The target was the T6SS immunity protein Tdi1 domain-containing protein from Sphingomonas sp.

Target sequence: MLSKAARNFLSAYKPDEAYRPFTAKDRKRLGRRIPKVMREILERDGWASYNDQTIWSCDPDDWEEAARPWLPDDAKACDVLLRSSFGDLIAWDGDRFWLVMPHDQARIGQTSDPDWLFSSTLRQDDFHFNDELPGETTAAREKCGPLKWNEMYNFAPALALGGKRSDAEIAKEDARVALSLLSQMAPIQSVDA

Starting minibinder sequence: MSRKEKTYKILERQLSSQKFYLQKSLEEGGINKKQAEIVAEKFLEIFREDKALLPEGQLKRLIKFAIKIIKKFQKEEEKLKKKKR

Backbone model:
Amino acid sequence: MLSKAARNFLSAYKPDEAYRPFTAKDRKRLGRRIPKVMREILERDGWASYNDQTIWSCDPDDWEEAARPWLPDDAKACDVLLRSSFGDLIAWDGDRFWLVMPHDQARIGQTSDPDWLFSSTLRQDDFHFNDELPGETTAAREKCGPLKWNEMYNFAPALALGGKRSDAEIAKEDARVALSLLSQMAPIQSVDA
Amino acid sequence: MSRKEKTYKILERQLSSQKFYLQKSLEEGGINKKQAEIVAEKFLEIFREDKALLPEGQLKRLIKFAIKIIKKFQKEEEKLKKKKR
């Protein structure tokens, strides 16, 4: 039933309760804009968070406006598939995937192959989502409480404006507004992987 | 809460956190706690006064102005760190 890539993703990413059902209307609207592996995951889990709200599946139509400044100016598309509790994004630009790291003012090029992304890249022990992020998410949740689908943890001062992870205050903010503001604080560096 | 209100809330938090950093830098530079608080608060008041003067439809200009004030906080903090070395 599930592809190998979807099974591999789900072996490392345990769904929380869905925050919204994946409906027939969603399926028709999104169609092939999202890769087959992502559609399989959404059919099984709905729109959900994973690993105690560390990672969230995203409706690309909800996130396009906030994410577009984070992708290259010549991007042909802006389809956010996943986001982290701190607003990191996995987004398709029409040609390749990017890992957006808003607190580092960076976008990092990834594979163009969605099966490789879901079955390998996202499962690496040293990938951001699996390395320090889970612990950071747990600590932020203990201080600020759990997130809603449209919220993220964010630093004050922003790291681009002199904040340090070790002592900046963390609070819950509207994720799309925060991402938009963070994109305006400093130049965004492109790193090809 | 509207997008504009959410934006104001986030910007106010950023400015308040910069005020706090400046206050701590002044204290480390030998300024007593009460005076450090007064100076840092004056920087935040600049943002609040000019926000009140901006037409509601000019959110982009408000964001740019807030970032400019934040960078003034950072420059003042850097000057104080240099003087203590």
């Amino acid at each position: 039933m599930l592809s190998k890539a979807a099974r591999n993703f789900l072996s490392a990413y345990k769904p929380d309760e869905a925050y919204r059902p994946f409906t027939a209307k969603d399926r028709k609207r999104l169609g092939r804009r999202i890769p087959k592996v992502m559609r399989e995951i959404l059919e099984r889990d709905g729109w959900a968070s994973y690993n105690d709200q560390t990672i969230w599946s995203c409706d690309p139509d909800d996130w396009e406006e906030a994410a577009r400044p984070w992708l290259p100016d010549d991007a042909k598309a802006c389809d956010v598939l996943l986001r982290s509790s701190f607003g990191d994004l996995i987004a398709w630009d029409g040609d390749r995937f990017w890992l957006v790291m808003p607190h580092d003012q960076a976008r990092i090029g990834q594979t163009s192959d969605p099966d490789w992304l879901f079955s390998s890249t996202l499962r690496q022990d040293d990938f951001h989502f699996n390395d320090e992020l889970p612990g950071e998410t747990t600590a932020a949740r203990e201080k600020c409480g759990p997130l809603k689908w449209n919220e993220m943890y964010n630093f004050a001062p922003a790291l681009a404006l002199g904040g340090k992870r070790s002592d900046a205050e963390i609070a819950k903010e509207d994720a799309r507004v925060a991402l938009s503001l963070l994109s305006q604080m400093a130049p965004i560096q492109s790193v090809d992987a | 809460m509207s997008r504009k209100e959410k934006t104001y809330k986030i910007l106010e938090r950023q400015l308040s956190s910069q005020k706090f950093y400046l206050q701590k830098s002044l204290e480390e530079g030998g300024i007593n706690k009460k005076q450090a608080e007064i100076v840092a608060e004056k920087f935040l008041e600049i943002f609040r006064e000019d926000k009140a003067l901006l037409p509601e439809g000019q959110l982009k200009r408000l964001i740019k102005f807030a970032i400019k004030i934040i960078k003034k906080f950072q420059k003042e903090e850097e000057k104080l760190k240099k003087k203590k070395r």

All structures and outcomes here were computed predictions, not measurements.

## Positions 20 and 67

With asparagine in place of the binder's Phe20 and methionine in place of its Ile67, the first mutant was predicted to bind better than the starting design. Position 20 made no stable contact either way. On the third helix, Ile67 had rested against the target's Gln184, whereas the longer, flexible methionine reached Leu161 and Met185, plausibly better hydrophobic partners. Both substitutions were kept.

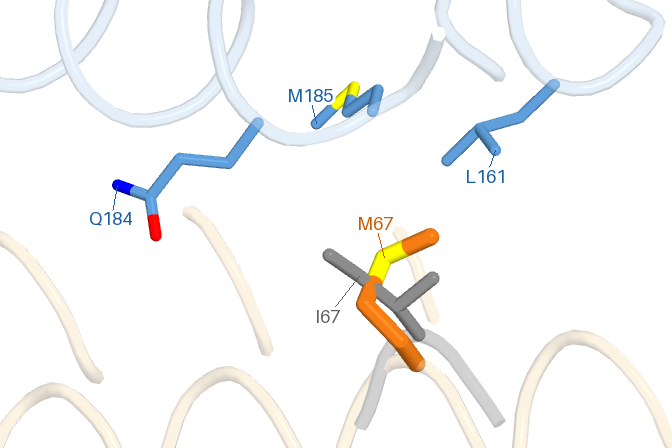
Methionine (orange) in place of Ile67 (gray), with the target's Leu161, Gln184 and Met185 (blue). Each close-up shows one of several predicted models, with close polar atoms joined by dashes; the discussion ignores those that don't recur across predictions.

## Positions 13 and 21

Carrying glycine in place of Arg13 and histidine in place of Tyr21, both on the first helix, the binder was greatly impaired in predicted binding and could not be placed reliably. Arg13 had covered the target's Ala156 and Ala171 and formed salt bridges with Glu169 and Glu173, while Tyr21 had engaged target Pro157 and Asp167. Glycine, lacking a side chain, probably left the alanines uncovered.

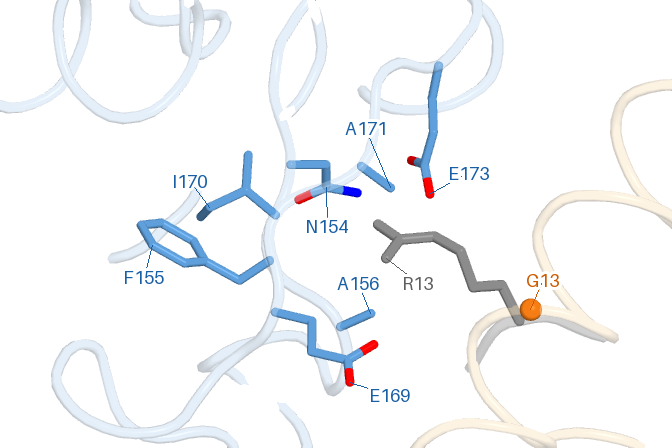
Glycine in place of Arg13, with target Ala156, Glu169, Ala171 and Glu173.

## Positions 10 and 63

Asparagine in place of Ile10, with serine in place of Ile63, severely hurt predicted binding and left no dependable model of the complex. Ile10 had nestled among the target's Glu173, Val177, Ala178 and Leu181, and Ile63 against Leu181 and Gln184. Polar side chains presumably suited this largely nonpolar surface poorly.

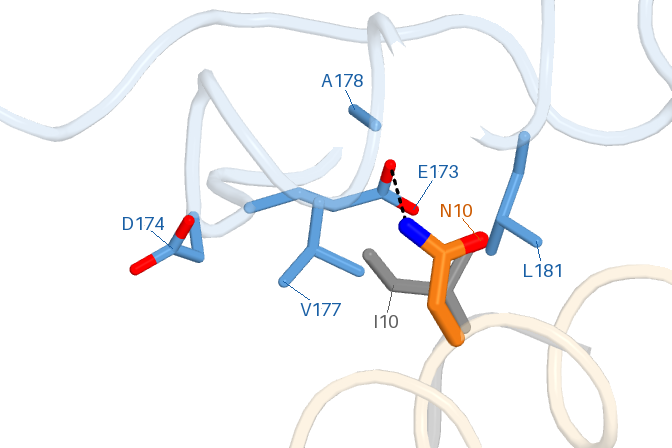
Asparagine in place of Ile10, with target Val177, Ala178 and Leu181.

## Positions 13 and 60

The predicted outcome for phenylalanine in place of Arg13 and valine in place of Lys60 was a gain over the best design so far. The ring gave up arginine's salt bridges and backbone hydrogen bonds but lay across the target's Ala156, Glu169 and Ala171, suggesting that coverage mattered more than charge. Val60 met the target's Gln184, where lysine had found no lasting partner. Both were carried forward.

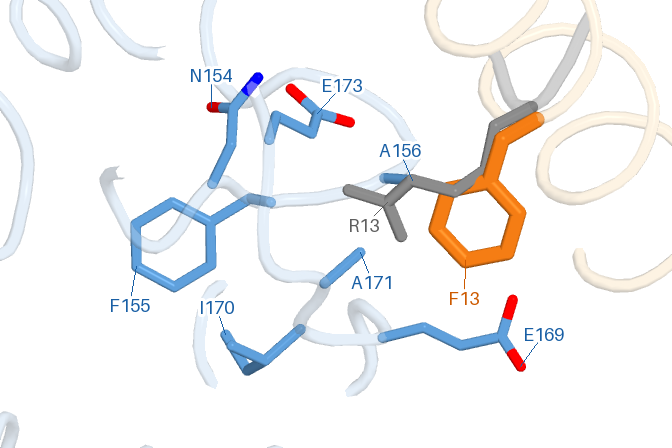
Phenylalanine in place of Arg13, with target Ala156, Glu169 and Ala171.

## Positions 57 and 64

With proline in place of Gly57 and leucine in place of Lys64, the mutant was predicted to bind far worse than the best design so far. Leucine kept lysine's contact with the target's Met185 but traded Leu161 for Gln184. Glycine's faint contact with target Gln184 vanished, as did the hydrogen bond to it from the binder's Glu56. Proline may have distorted the third helix.

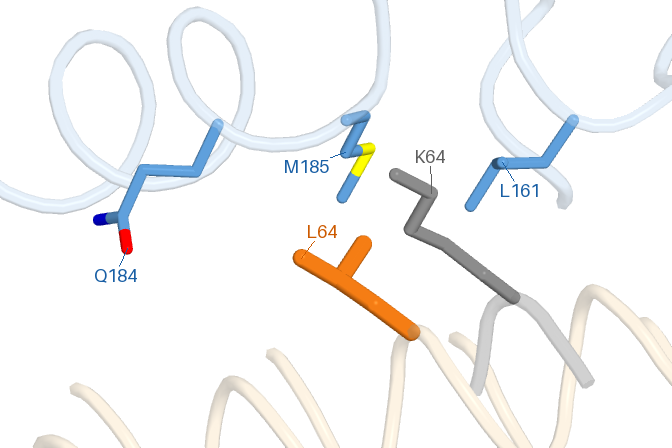
Leucine in place of Lys64, with target Leu161, Gln184 and Met185.

## Positions 56 and 67

Carrying aspartate in place of Glu56 and isoleucine in place of Met67, the binder was much weaker in predicted binding, and its placement was uncertain. Glu56 had leaned on the target's Leu181 and hydrogen-bonded to Gln184, while Met67 had by now settled against Pro157, Leu161 and Gly162. Either shorter replacement might have failed to reach.

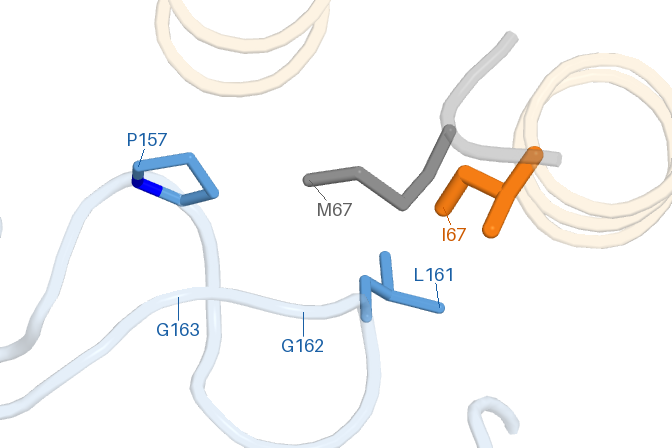
Isoleucine in place of Met67, with target Pro157, Leu161 and Gly162.

## Positions 14 and 56

Proline in place of Gln14, with lysine in place of Glu56, sharply reduced predicted binding and yielded no reliable pose. Gln14 had hydrogen-bonded to the target's backbone at Phe155 and Ala158. Proline could not make these bonds and would be expected to strain the first helix, although the charge reversal at 56 may also have contributed.

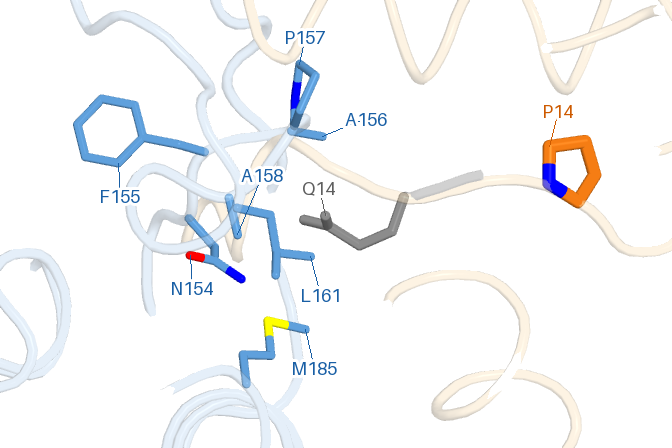
Proline in place of Gln14, overlaid on the earlier pose, with target Phe155, Pro157 and Ala158.

## Positions 10 and 56

For aspartate in place of both Ile10 and Glu56, the computed outcome was a heavy loss, with no trustworthy complex. Aspartate at 10 would have buried a charge against the target's Val177, Ala178 and Leu181, close to the like-charged Glu173. Its effect could not be separated from the shortening at 56.

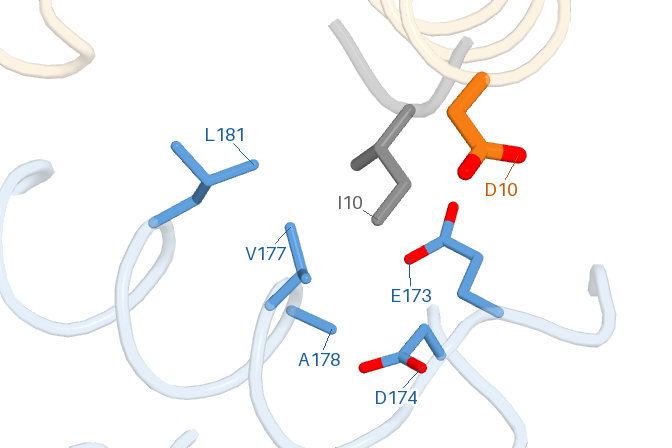
Aspartate in place of Ile10, overlaid on the earlier pose, with target Glu173, Val177 and Leu181.

## Positions 17 and 71

According to the prediction, glycine in place of Ser17 and leucine in place of Lys71 gave better binding than the best design so far. Glycine lost serine's hydrogen bond to the target's Glu169, and leucine, like lysine, only grazed target Leu161 and Gly162. However, the binder's Phe13 gained the target's Ile170, and its Tyr21 reached Gly163 and the Lys164 backbone. Removing the serine side chain perhaps let the helix sit closer. Both substitutions were retained.

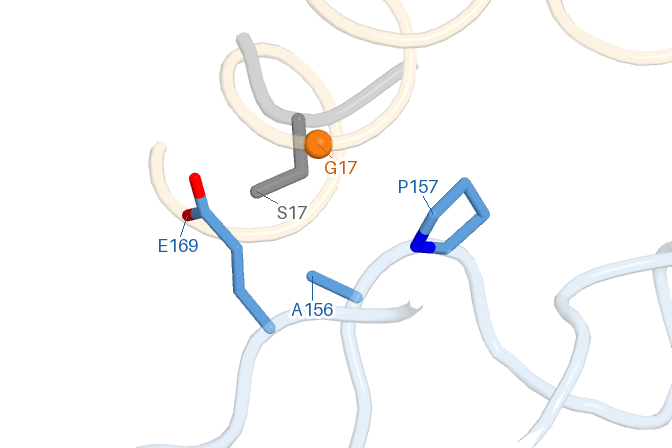
Glycine in place of Ser17, with target Ala156, Pro157 and Glu169.

## Positions 7 and 10

With serine in place of Thr7 and glutamate in place of Ile10, the binder was badly impaired in predicted binding and had no well-defined position. Both original residues had touched the target's Leu181. Serine removed a methyl group and glutamate brought charge, probably eroding the same hydrophobic patch.

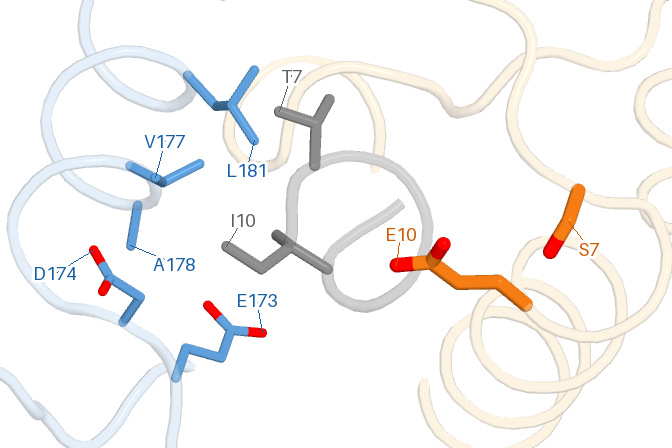
Glutamate and serine in place of Ile10 and Thr7, overlaid on the earlier pose, with target Val177 and Leu181.

## Positions 10 and 11

Leucine in place of Ile10, with tyrosine in place of Leu11, greatly hurt predicted binding, again without a credible pose. Position 10 stayed hydrophobic, so polarity there could not be the explanation. Its site may have required isoleucine's shape, or tyrosine may have been too bulky where Leu11 had met the target's Leu181.

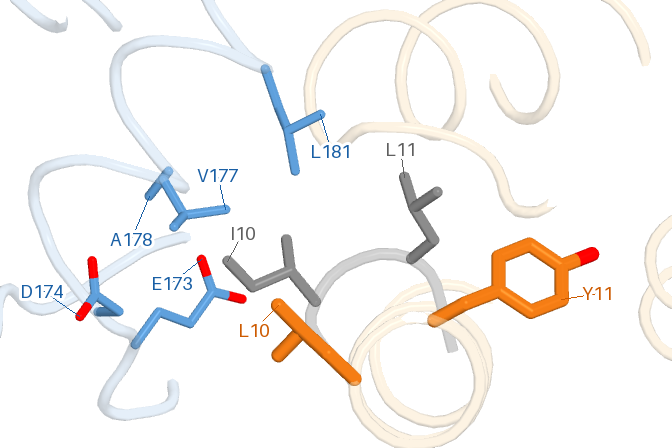
Leucine and tyrosine in place of Ile10 and Leu11, overlaid on the earlier pose, with target Val177, Ala178 and Leu181.

## Positions 3 and 20

The modelled outcome for leucine in place of Arg3 and lysine in place of Asn20 was a large loss. Leucine touched the target's Val177 but forfeited arginine's hydrogen bond to Ser180, while lysine turned a hydrogen bond with target Glu169 into a salt bridge. The binder's Glu56 and Val60 both lost hold of the target's Gln184, which may have outweighed the new charge pair.

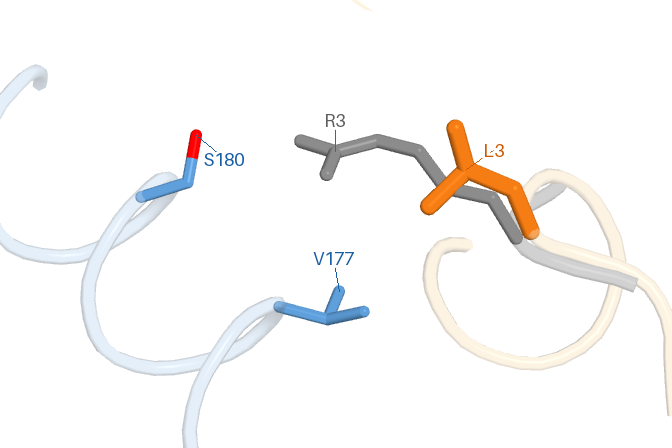
Leucine in place of Arg3, with target Val177 and Ser180.

## Positions 6 and 63

With proline in place of Lys6 and valine in place of Ile63, the mutant was predicted to bind better than the best design so far, and it took over that role. Proline kept the contact with the target's Val177 but lost the salt bridge to Asp174. Valine, like isoleucine, merely brushed target Leu161. The binder's Asn20 gained packing against target Glu169, but its Tyr21 lost hydrogen bonds, so the contacts did not explain the gain.

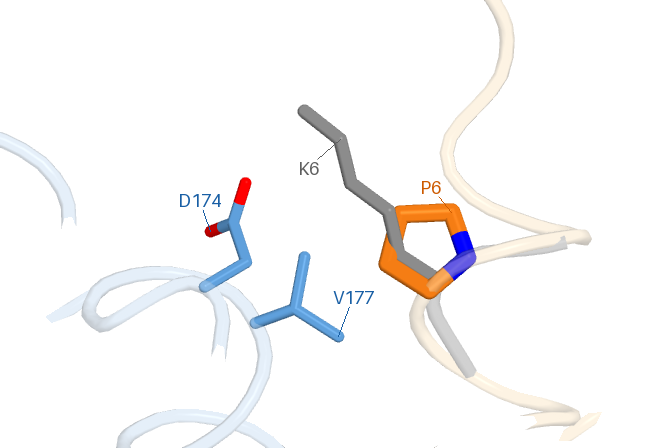
Proline in place of Lys6, with target Asp174 and Val177.

## Positions 18 and 35

Carrying methionine in place of Gln18 and glutamate in place of Gln35, the binder was essentially unchanged in predicted binding. Methionine rested on the target's Pro157 as glutamine had, suggesting that the amide was dispensable, and position 35, on the second helix, made no stable contact. Neither substitution was kept.

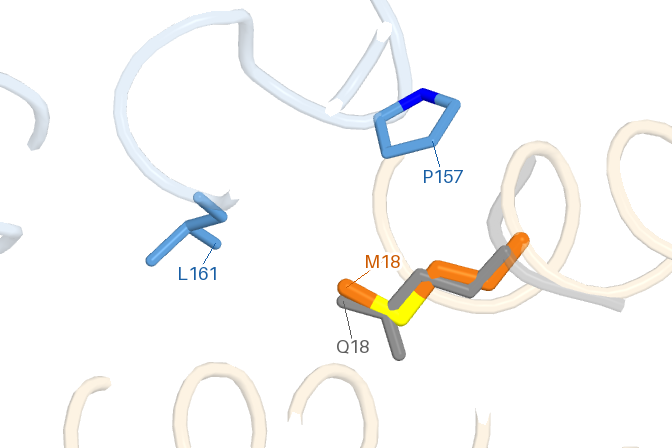
Methionine in place of Gln18, with target Pro157 and Leu161.

## Positions 24 and 56

Arginine in place of Lys24, with aspartate in place of Glu56, strongly hurt predicted binding. Arginine formed a salt bridge with the target's Asp167, which lysine had only skimmed. Aspartate, one carbon shorter than glutamate, lost the target's Leu181 and Gln184, and the binder's Arg3 lost its hydrogen bond to target Ser180. These losses seemed the likelier cause.

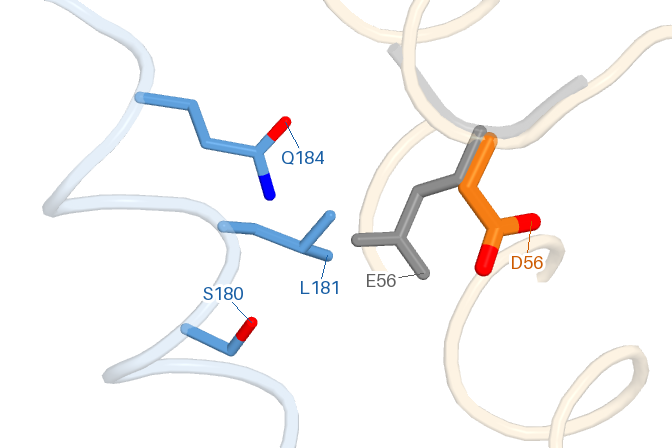
Aspartate in place of Glu56, with target Ser180, Leu181 and Gln184.

## The resulting design

The best design overall carried Pro6, Phe13, Gly17, Asn20, Val60, Val63, Met67 and Leu71. It had a confidently modelled interface and was predicted to bind far better than the starting design.

Final sequence: MSRKEPTYKILEFQLSGQKNYLQKSLEEGGINKKQAEIVAEKFLEIFREDKALLPEGQLVRLVKFAMKIILKFQKEEEKLKKKKR

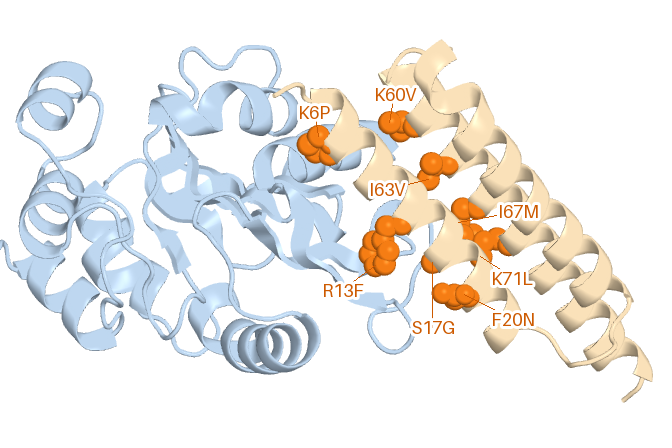
The final complex, with the target pale blue, the binder pale orange and the substituted side chains as orange spheres.

Because substitutions came in pairs, preferences at single positions remained inferences. On the binder's first helix, the predictions favored isoleucine at 10, flanked by Thr7 and Leu11, over the target's Val177, Ala178 and Leu181. They also favored an aromatic ring at 13 over target Ala156 and Ala171, glutamine at 14 to bond with the target's backbone, minimal bulk at 17 and tyrosine at 21 against target Pro157. On the third helix, they favored Met67 and Lys64 around the target's Leu161, with Val60 and a full-length Glu56 at target Gln184.

Every mutant that replaced the binder's Ile10 or Glu56 fared far worse in prediction, as did those with glycine at 13 or proline at 14 or 57, although proline was accepted at 6, near the start of the first helix. Two improved mutants gave up salt bridges and two much poorer ones gained them, so the predictions appeared to favor close nonpolar packing and a few well-placed hydrogen bonds over additional charge pairs.